# Shaping an antibody against an actinomycete monooxygenase

The target is a monooxygenase protein from actinomycetes, possibly a single domain of it. The site combines two helical stretches with neighbouring loops, and offers small nonpolar side chains, exposed backbone and several charges.

Target sequence: MNAAESVGPVLHATPFARKVIAAIQDENEQVTVQDEGAYIRVLSPRICRLSRVGLEAATGVNVRFPGELEVVMSSFTGAMRLTEDDAIWQLAEDPW

Starting antibody Fv, heavy (VH) and light (VL): VH: QITLKESGPTLVKPTQTLTLTCTFSGFGSSSRRIPASWIRQPPGKALEWLASIDWDDDKVYNPSLKSRLTVTKDTSKNQVVLTMTNMDPVDTATYYCARKLGNLLDYWGQGTLVTVSS VL: DIQMTQSPSSLSTSVGDRVTITCRASQDLGRRLAWYQQKPGKAPKLLIYDALTLQSGVASRFSGSGSGTDFTFTISSLQPEDVATYFCQQIYDSPLTFGQGTKLEIK

Numbering runs sequentially along each chain and follows no antibody scheme. Every structure and outcome here is a computed prediction, not a laboratory measurement. Each trial changes the parent sequence, meaning the best design so far.

## The loop from target Gly60 to Asn62

In the antibody, heavy Pro35 rests against target Thr59 and Gly60, while heavy Gly102 shares a backbone hydrogen bond with target Glu56. How would you describe the impact of heavy Pro35Asn + Gly102Ile on binding? Strongly negative, by prediction. No reliable pose emerges. A branched side chain may crowd the close approach that glycine allows, though the two changes cannot be judged separately.

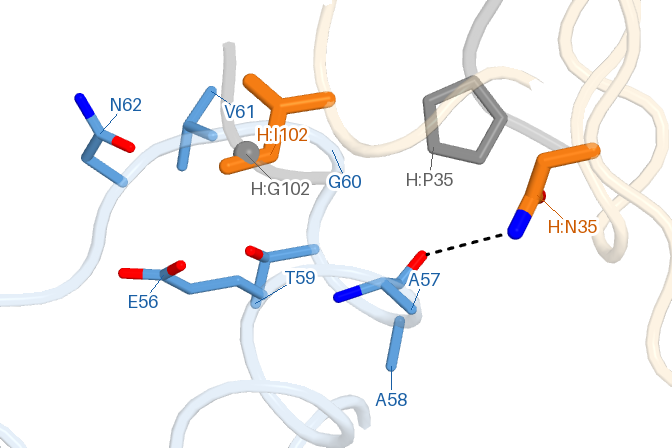
Heavy Pro35Asn + Gly102Ile beside target Glu56 through Asn62, with old side chains in gray, new ones in orange and target residues in blue. The close-ups each come from a single predicted structure, whose polar contacts are dashed; the text goes by what most predictions agree on, which may be fewer bonds.

Light Arg31 only grazes target Asp85, and light Tyr92 hydrogen-bonds through its backbone to target Asn62. Would you keep light Arg31His + Tyr92Asn or drop it? Drop it; predicted binding suffers badly, and the antibody's placement becomes uncertain. Losing a positive charge near an acid could matter, as could losing a ring that helps position the backbone.

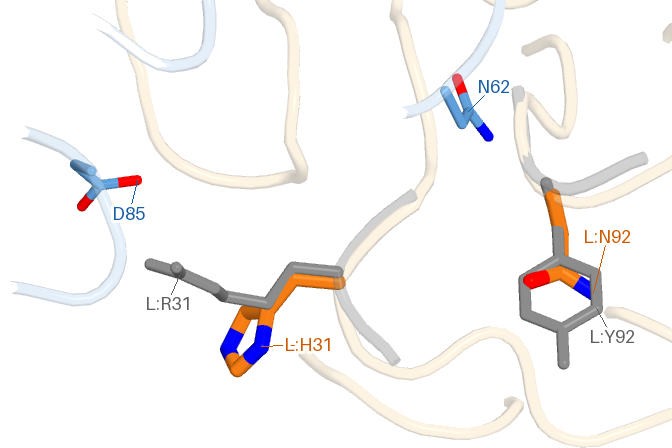
Light Arg31His + Tyr92Asn, laid onto the parent's pose, with target Asn62 and Asp85.

Heavy Val60 has no lasting contact with the target, while light Ile91 makes another backbone hydrogen bond to target Asn62. Would heavy Val60Tyr + light Ile91Ser be expected to raise or lower binding? Raise it, most likely, and both changes enter the parent sequence. The serine preserves the bond, the tyrosine brushes target Val61, and heavy Asp54 now lies against that valine too. A smaller residue at light 91 may let the loops settle, but either change could be responsible.

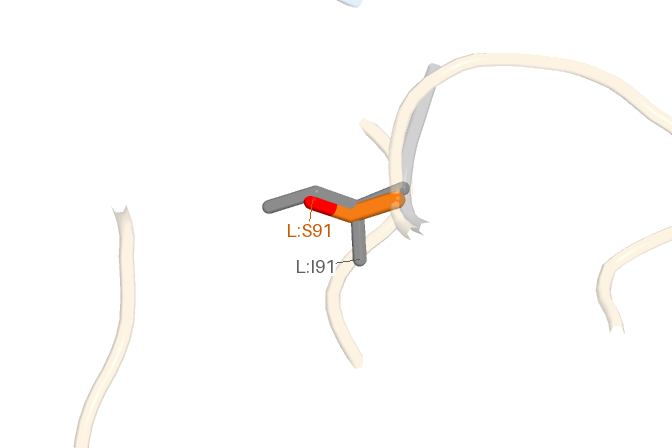
Light Ile91Ser, with no target residue close enough to be drawn.

## The helix end and its polar neighbours

Return to heavy Pro35, seated on target Thr59 and Gly60. What impact would heavy Pro35Phe have? A negative one, the prediction says. The ring keeps both contacts and reaches target Ala58, and heavy Arg33 gains a salt bridge with target Asp26. However, heavy Leu101 leaves target Val53, and target Asn62 loses its bond to heavy Asn103 and its packing with light Arg32. The added bulk seems to buy contacts on one side at the expense of more useful ones on the other.

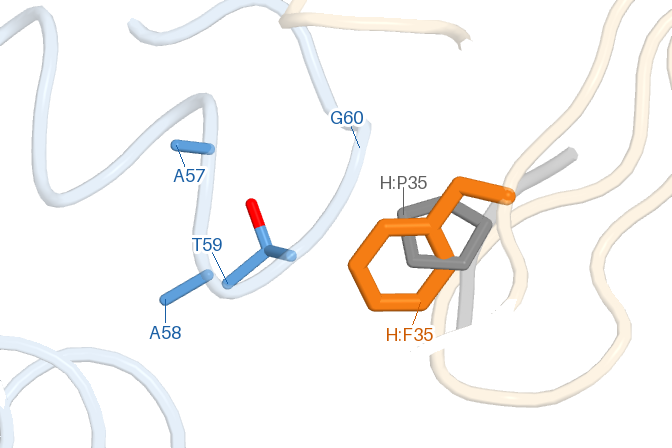
Heavy Pro35Phe with target Ala57, Ala58, Thr59 and Gly60.

Heavy Asn103 and light Arg32 both lean on target Asn62, the former adding a backbone hydrogen bond. The arginine also forms a salt bridge with target Glu56, yet sits near the like charge of target Arg52. Is heavy Asn103Thr + light Arg32Glu one to keep? No; modelled binding falls steeply, with no dependable pose. A glutamate might suit target Arg52, but it would face target Glu56 with repulsion in place of attraction. The threonine may contribute as well.

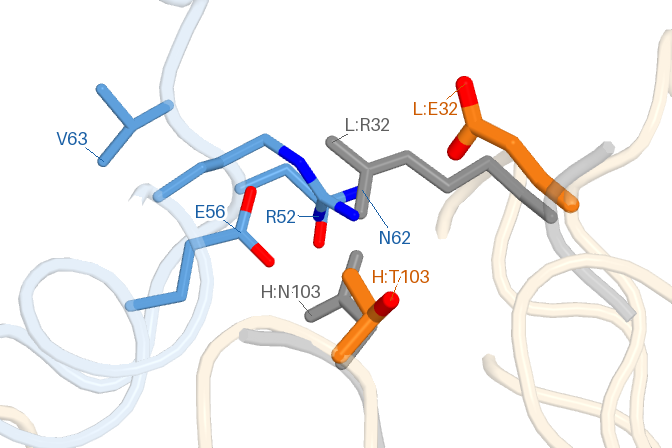
Heavy Asn103Thr + light Arg32Glu, laid onto the parent's pose, with target Arg52, Glu56, Asn62 and Val63.

## The first heavy loop and target Asp26

Neither heavy Gly28 nor heavy Arg32 touches the target steadily. Should heavy Gly28Ser + Arg32Asn raise or lower binding? It is predicted to raise it, and the pair is carried forward. The new serine just reaches target Asp26, and the asparagine makes no stable contact, but heavy Ser30 gains a hydrogen bond to that aspartate. The benefit may therefore be indirect, coming from the shape of the loop.

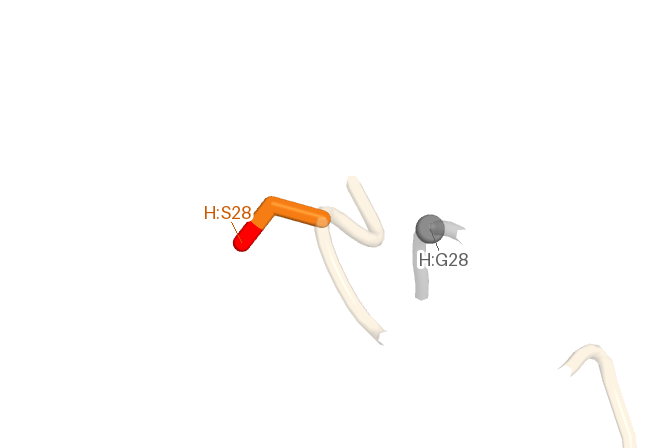
Heavy Gly28Ser, with no target residue near enough to appear.

Next door, heavy Ser29 makes only glancing contact with target Asp26. How would you rate the effect of heavy Ser29Leu? Severely negative, as computed, leaving no trustworthy pose. So faint a contact does not explain the loss. Perhaps leucine is too large or too greasy for this turn beside a charged residue.

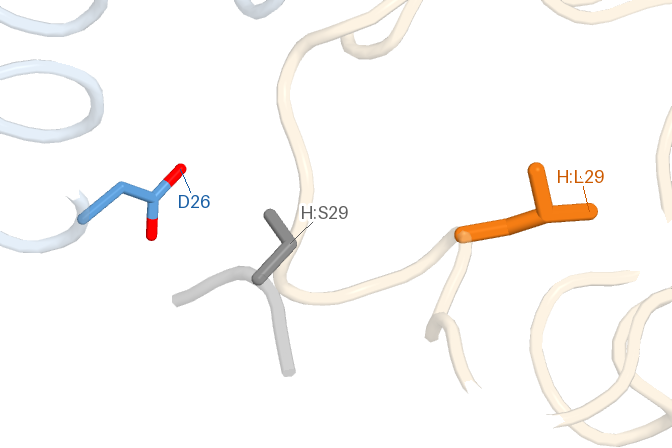
Heavy Ser29Leu, laid onto the parent's pose, with target Asp26.

Heavy Ser30 hydrogen-bonds to target Asp26 and to the backbone of target Ala22, while heavy Asp54 touches target Val61. Would you keep heavy Ser30Glu + Asp54Trp? Drop it; expected binding is far weaker, and the complex has no clear arrangement. Glutamate would put one acid beside another, and tryptophan may not fit where aspartate does. Either could be enough.

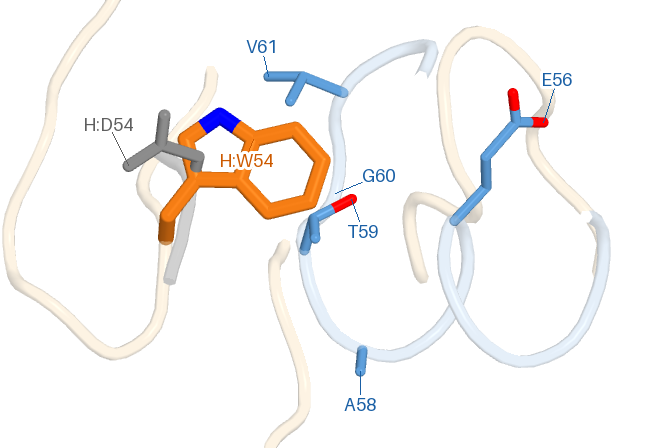
Heavy Asp54Trp, laid onto the parent's pose, with target Glu56 and Ala58 through Val61.

## Across the two helices

Heavy Lys100 lies against target Gly60 and hydrogen-bonds to its backbone, and light Arg32 pairs with target Glu56. Does heavy Lys100Ile + light Arg32Tyr move binding up or down? Far down, according to the prediction, which cannot place the antibody with confidence. Isoleucine's side chain cannot donate a hydrogen bond and tyrosine cannot form the salt bridge, so two polar anchors probably go together.

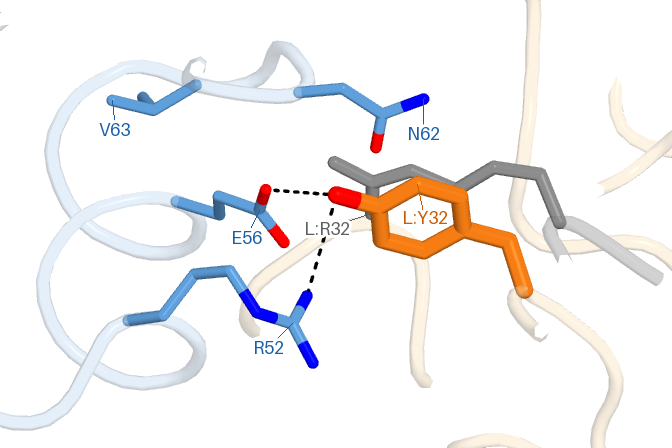
Light Arg32Tyr with target Arg52, Glu56, Asn62 and Val63.

Heavy Trp55 spans both helices, covering target Lys19, Ala22, Ala58 and Thr59 and bonding backbone to backbone with the last. Light Arg32 still holds target Glu56. What is the impact of heavy Trp55Tyr + light Arg32Asn? Predicted binding is much poorer, and no convincing pose remains. The smaller ring may cover too little surface, and a short, neutral asparagine cannot replace the charge pair. Their shares of the loss are unknown.

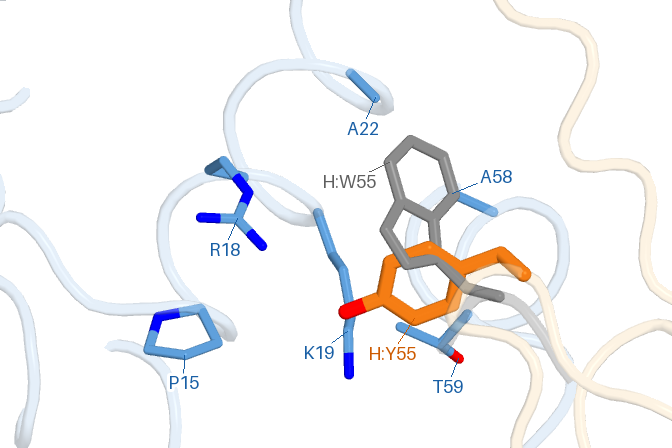
Heavy Trp55Tyr, laid onto the parent's pose, with target Pro15, Arg18, Lys19, Ala22, Ala58 and Thr59.

Heavy Pro35 still meets target Thr59 and Gly60. Would you keep heavy Pro35Ala or drop it? Either way; computed binding hardly shifts, so the parent sequence retains proline. Alanine makes no steady contact. Heavy Trp55 trades target Lys19 for target Asp26 and Ala57, and heavy Arg33 bonds to the backbone of target Ala22, while heavy Ser30 and Asp54 lose contacts. Gains and losses appear to cancel, suggesting that this position tolerates a small residue better than a large ring.

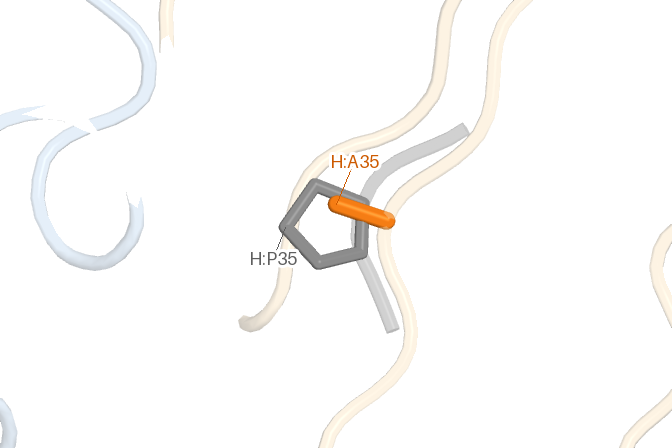
Heavy Pro35Ala, with the parent laid onto the new pose and no target residue close enough to be drawn.

## The third loops of both chains

Consider heavy Gly102 again, with its backbone bonded to that of target Glu56. Would heavy Gly102Pro alone be expected to raise or lower binding? Lower it, and greatly. The prediction settles on no reliable pose. Proline lacks a backbone amide hydrogen and restricts the chain's geometry, so it probably disrupts either the bond or the turn that presents it.

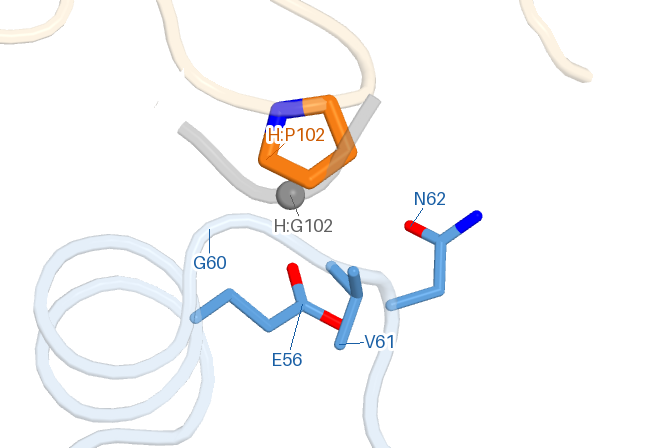
Heavy Gly102Pro with target Glu56, Gly60, Val61 and Asn62.

Its neighbour, heavy Leu101, sits on target Val53 and Ala57. How would you describe the impact of heavy Leu101Ile? Positive, by prediction, and isoleucine joins the parent sequence. It keeps both contacts and adds target Glu56, while light Arg32 gains a hydrogen bond to target Asn62. Heavy Pro35 and Lys100 give up some packing, on target Thr59 and Gly60 respectively. The two side chains are the same size, so branching nearer the backbone probably fits this helix face better.

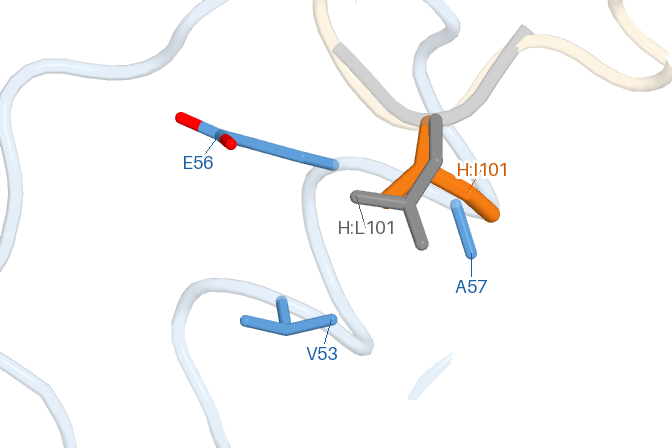
Heavy Leu101Ile with target Val53, Glu56 and Ala57.

Heavy Asn103 and light Ser91 each offer target Asn62 a backbone hydrogen bond. Does heavy Asn103Gln + light Ser91Gln stay or go? It goes; modelled binding suffers. Both backbone bonds survive, but light Arg32 loses its hydrogen bond to target Asn62, and heavy Asp54 parts from target Val61. The longer side chains may nudge their neighbours out of place.

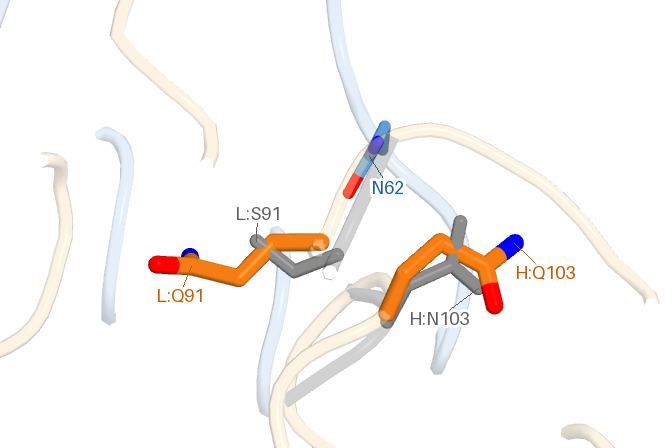
Heavy Asn103Gln + light Ser91Gln with target Asn62.

Heavy Ile101 covers target Val53, Glu56 and Ala57, and light Ser91 bonds to target Asn62. Would heavy Ile101Leu + light Ser91Asn strengthen or weaken binding? Weaken it sharply, the prediction suggests. Both positions keep their contacts. Elsewhere, heavy Trp55 loses target Ala58 while heavy Pro35 and Lys100 regain their packing, which hardly explains so large a fall. Restoring leucine undoes an earlier gain, and the asparagine may add a cost of its own.

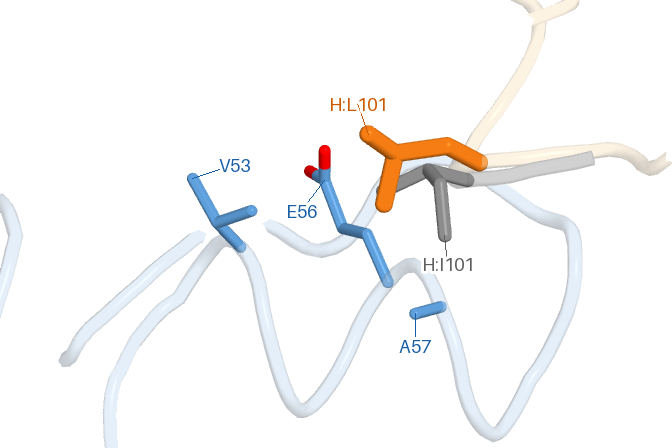
Heavy Ile101Leu with target Val53, Glu56 and Ala57.

## The charged rim

Heavy Asp56 forms a salt bridge with target Lys19. What effect would heavy Asp56Gly have? A negative one, as modelled. Glycine makes no lasting contact, and heavy Ile101 also slips off target Val53. The missing charge pair is the simplest explanation, although a looser loop could play a part.

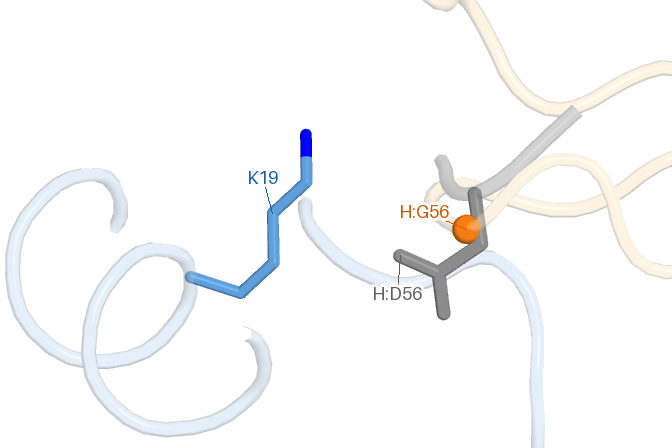
Heavy Asp56Gly with target Lys19.

Light Arg32 now engages both target Glu56 and Asn62, and the backbone of light Tyr92 bonds to the same asparagine. Would you keep light Arg32Ser + Tyr92Leu? Drop it; predicted binding is far worse, with no well-defined pose. Serine has neither arginine's reach nor its charge, which probably matters, while leucine could in principle preserve a backbone bond. Still, this trial isolates neither change.

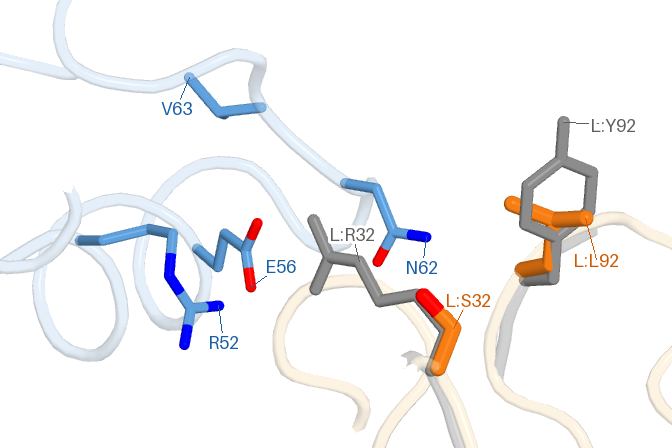
Light Arg32Ser + Tyr92Leu, laid onto the parent's pose, with target Arg52, Glu56, Asn62 and Val63.

Light Asp50 forms a salt bridge with target Arg52 but lies near the like charge of target Asp85, and heavy Gly102 has its backbone bond to target Glu56. Would heavy Gly102His + light Asp50Trp be expected to raise or lower binding? Lower it, by a wide margin. The antibody takes a different pose, in which both new rings touch target Ala57 and the histidine hydrogen-bonds to target Asp26. The original bond and salt bridge are gone, plausibly because the old arrangement has no room for the added bulk.

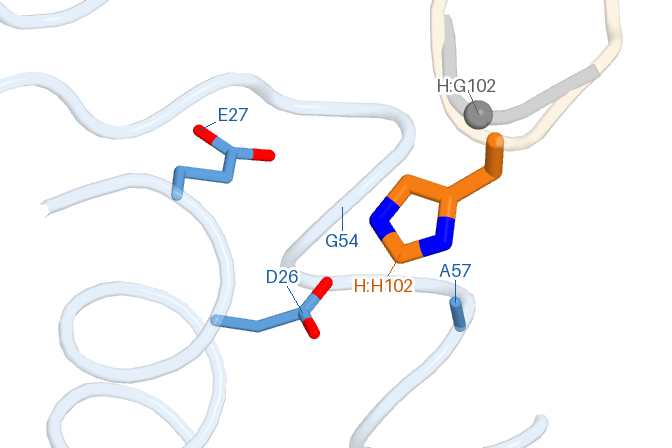
Heavy Gly102His, with the parent laid onto the new pose, beside target Asp26, Glu27, Gly54 and Ala57.

## The whole interface

The best design of the series carries heavy Gly28Ser + Arg32Asn + Val60Tyr + Leu101Ile and light Ile91Ser. It ranks far above the start in predicted binding, and its interface is modelled with confidence.

Final sequence: VH: QITLKESGPTLVKPTQTLTLTCTFSGFSSSSNRIPASWIRQPPGKALEWLASIDWDDDKYYNPSLKSRLTVTKDTSKNQVVLTMTNMDPVDTATYYCARKIGNLLDYWGQGTLVTVSS VL: DIQMTQSPSSLSTSVGDRVTITCRASQDLGRRLAWYQQKPGKAPKLLIYDALTLQSGVASRFSGSGSGTDFTFTISSLQPEDVATYFCQQSYDSPLTFGQGTKLEIK

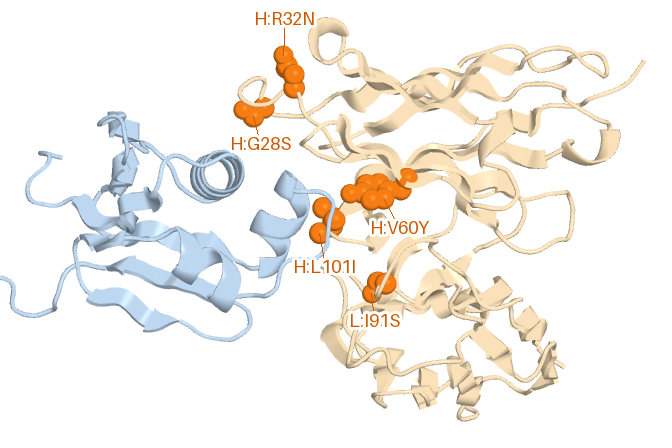
The final complex, with the target in pale blue, the antibody in pale orange and side chains that differ from the start as orange spheres.

So what does this target want from a binder? The predictions favor a close, hydrogen-bonded fit along target Glu56 through Asn62. Heavy Gly102 and Lys100 meet the target's backbone, while the backbones of heavy Asn103, light Ser91 and light Tyr92 gather around target Asn62. On the helices, the favored design has a branched, nonpolar isoleucine at heavy 101 and a broad aromatic tryptophan at heavy 55.

Around that core, the predictions favor complementary charges, most directly an acid at heavy 56 for target Lys19. In the final model, light Asp50 also pairs with target Arg52, light Arg31 with target Glu84 and Asp85, and light Arg32 with target Glu56. Every replacement of light Arg32 fares far worse, although always alongside a second change.

They also favor compact residues where room seems limited: glycine at heavy 102, proline or alanine at heavy 35, and serine at heavy 29, with paired changes pointing to serine at heavy 30 and light 91 as well. What they disfavor is bulk at these positions, the removal of salt bridges, and new contacts gained at the cost of those around target Asn62.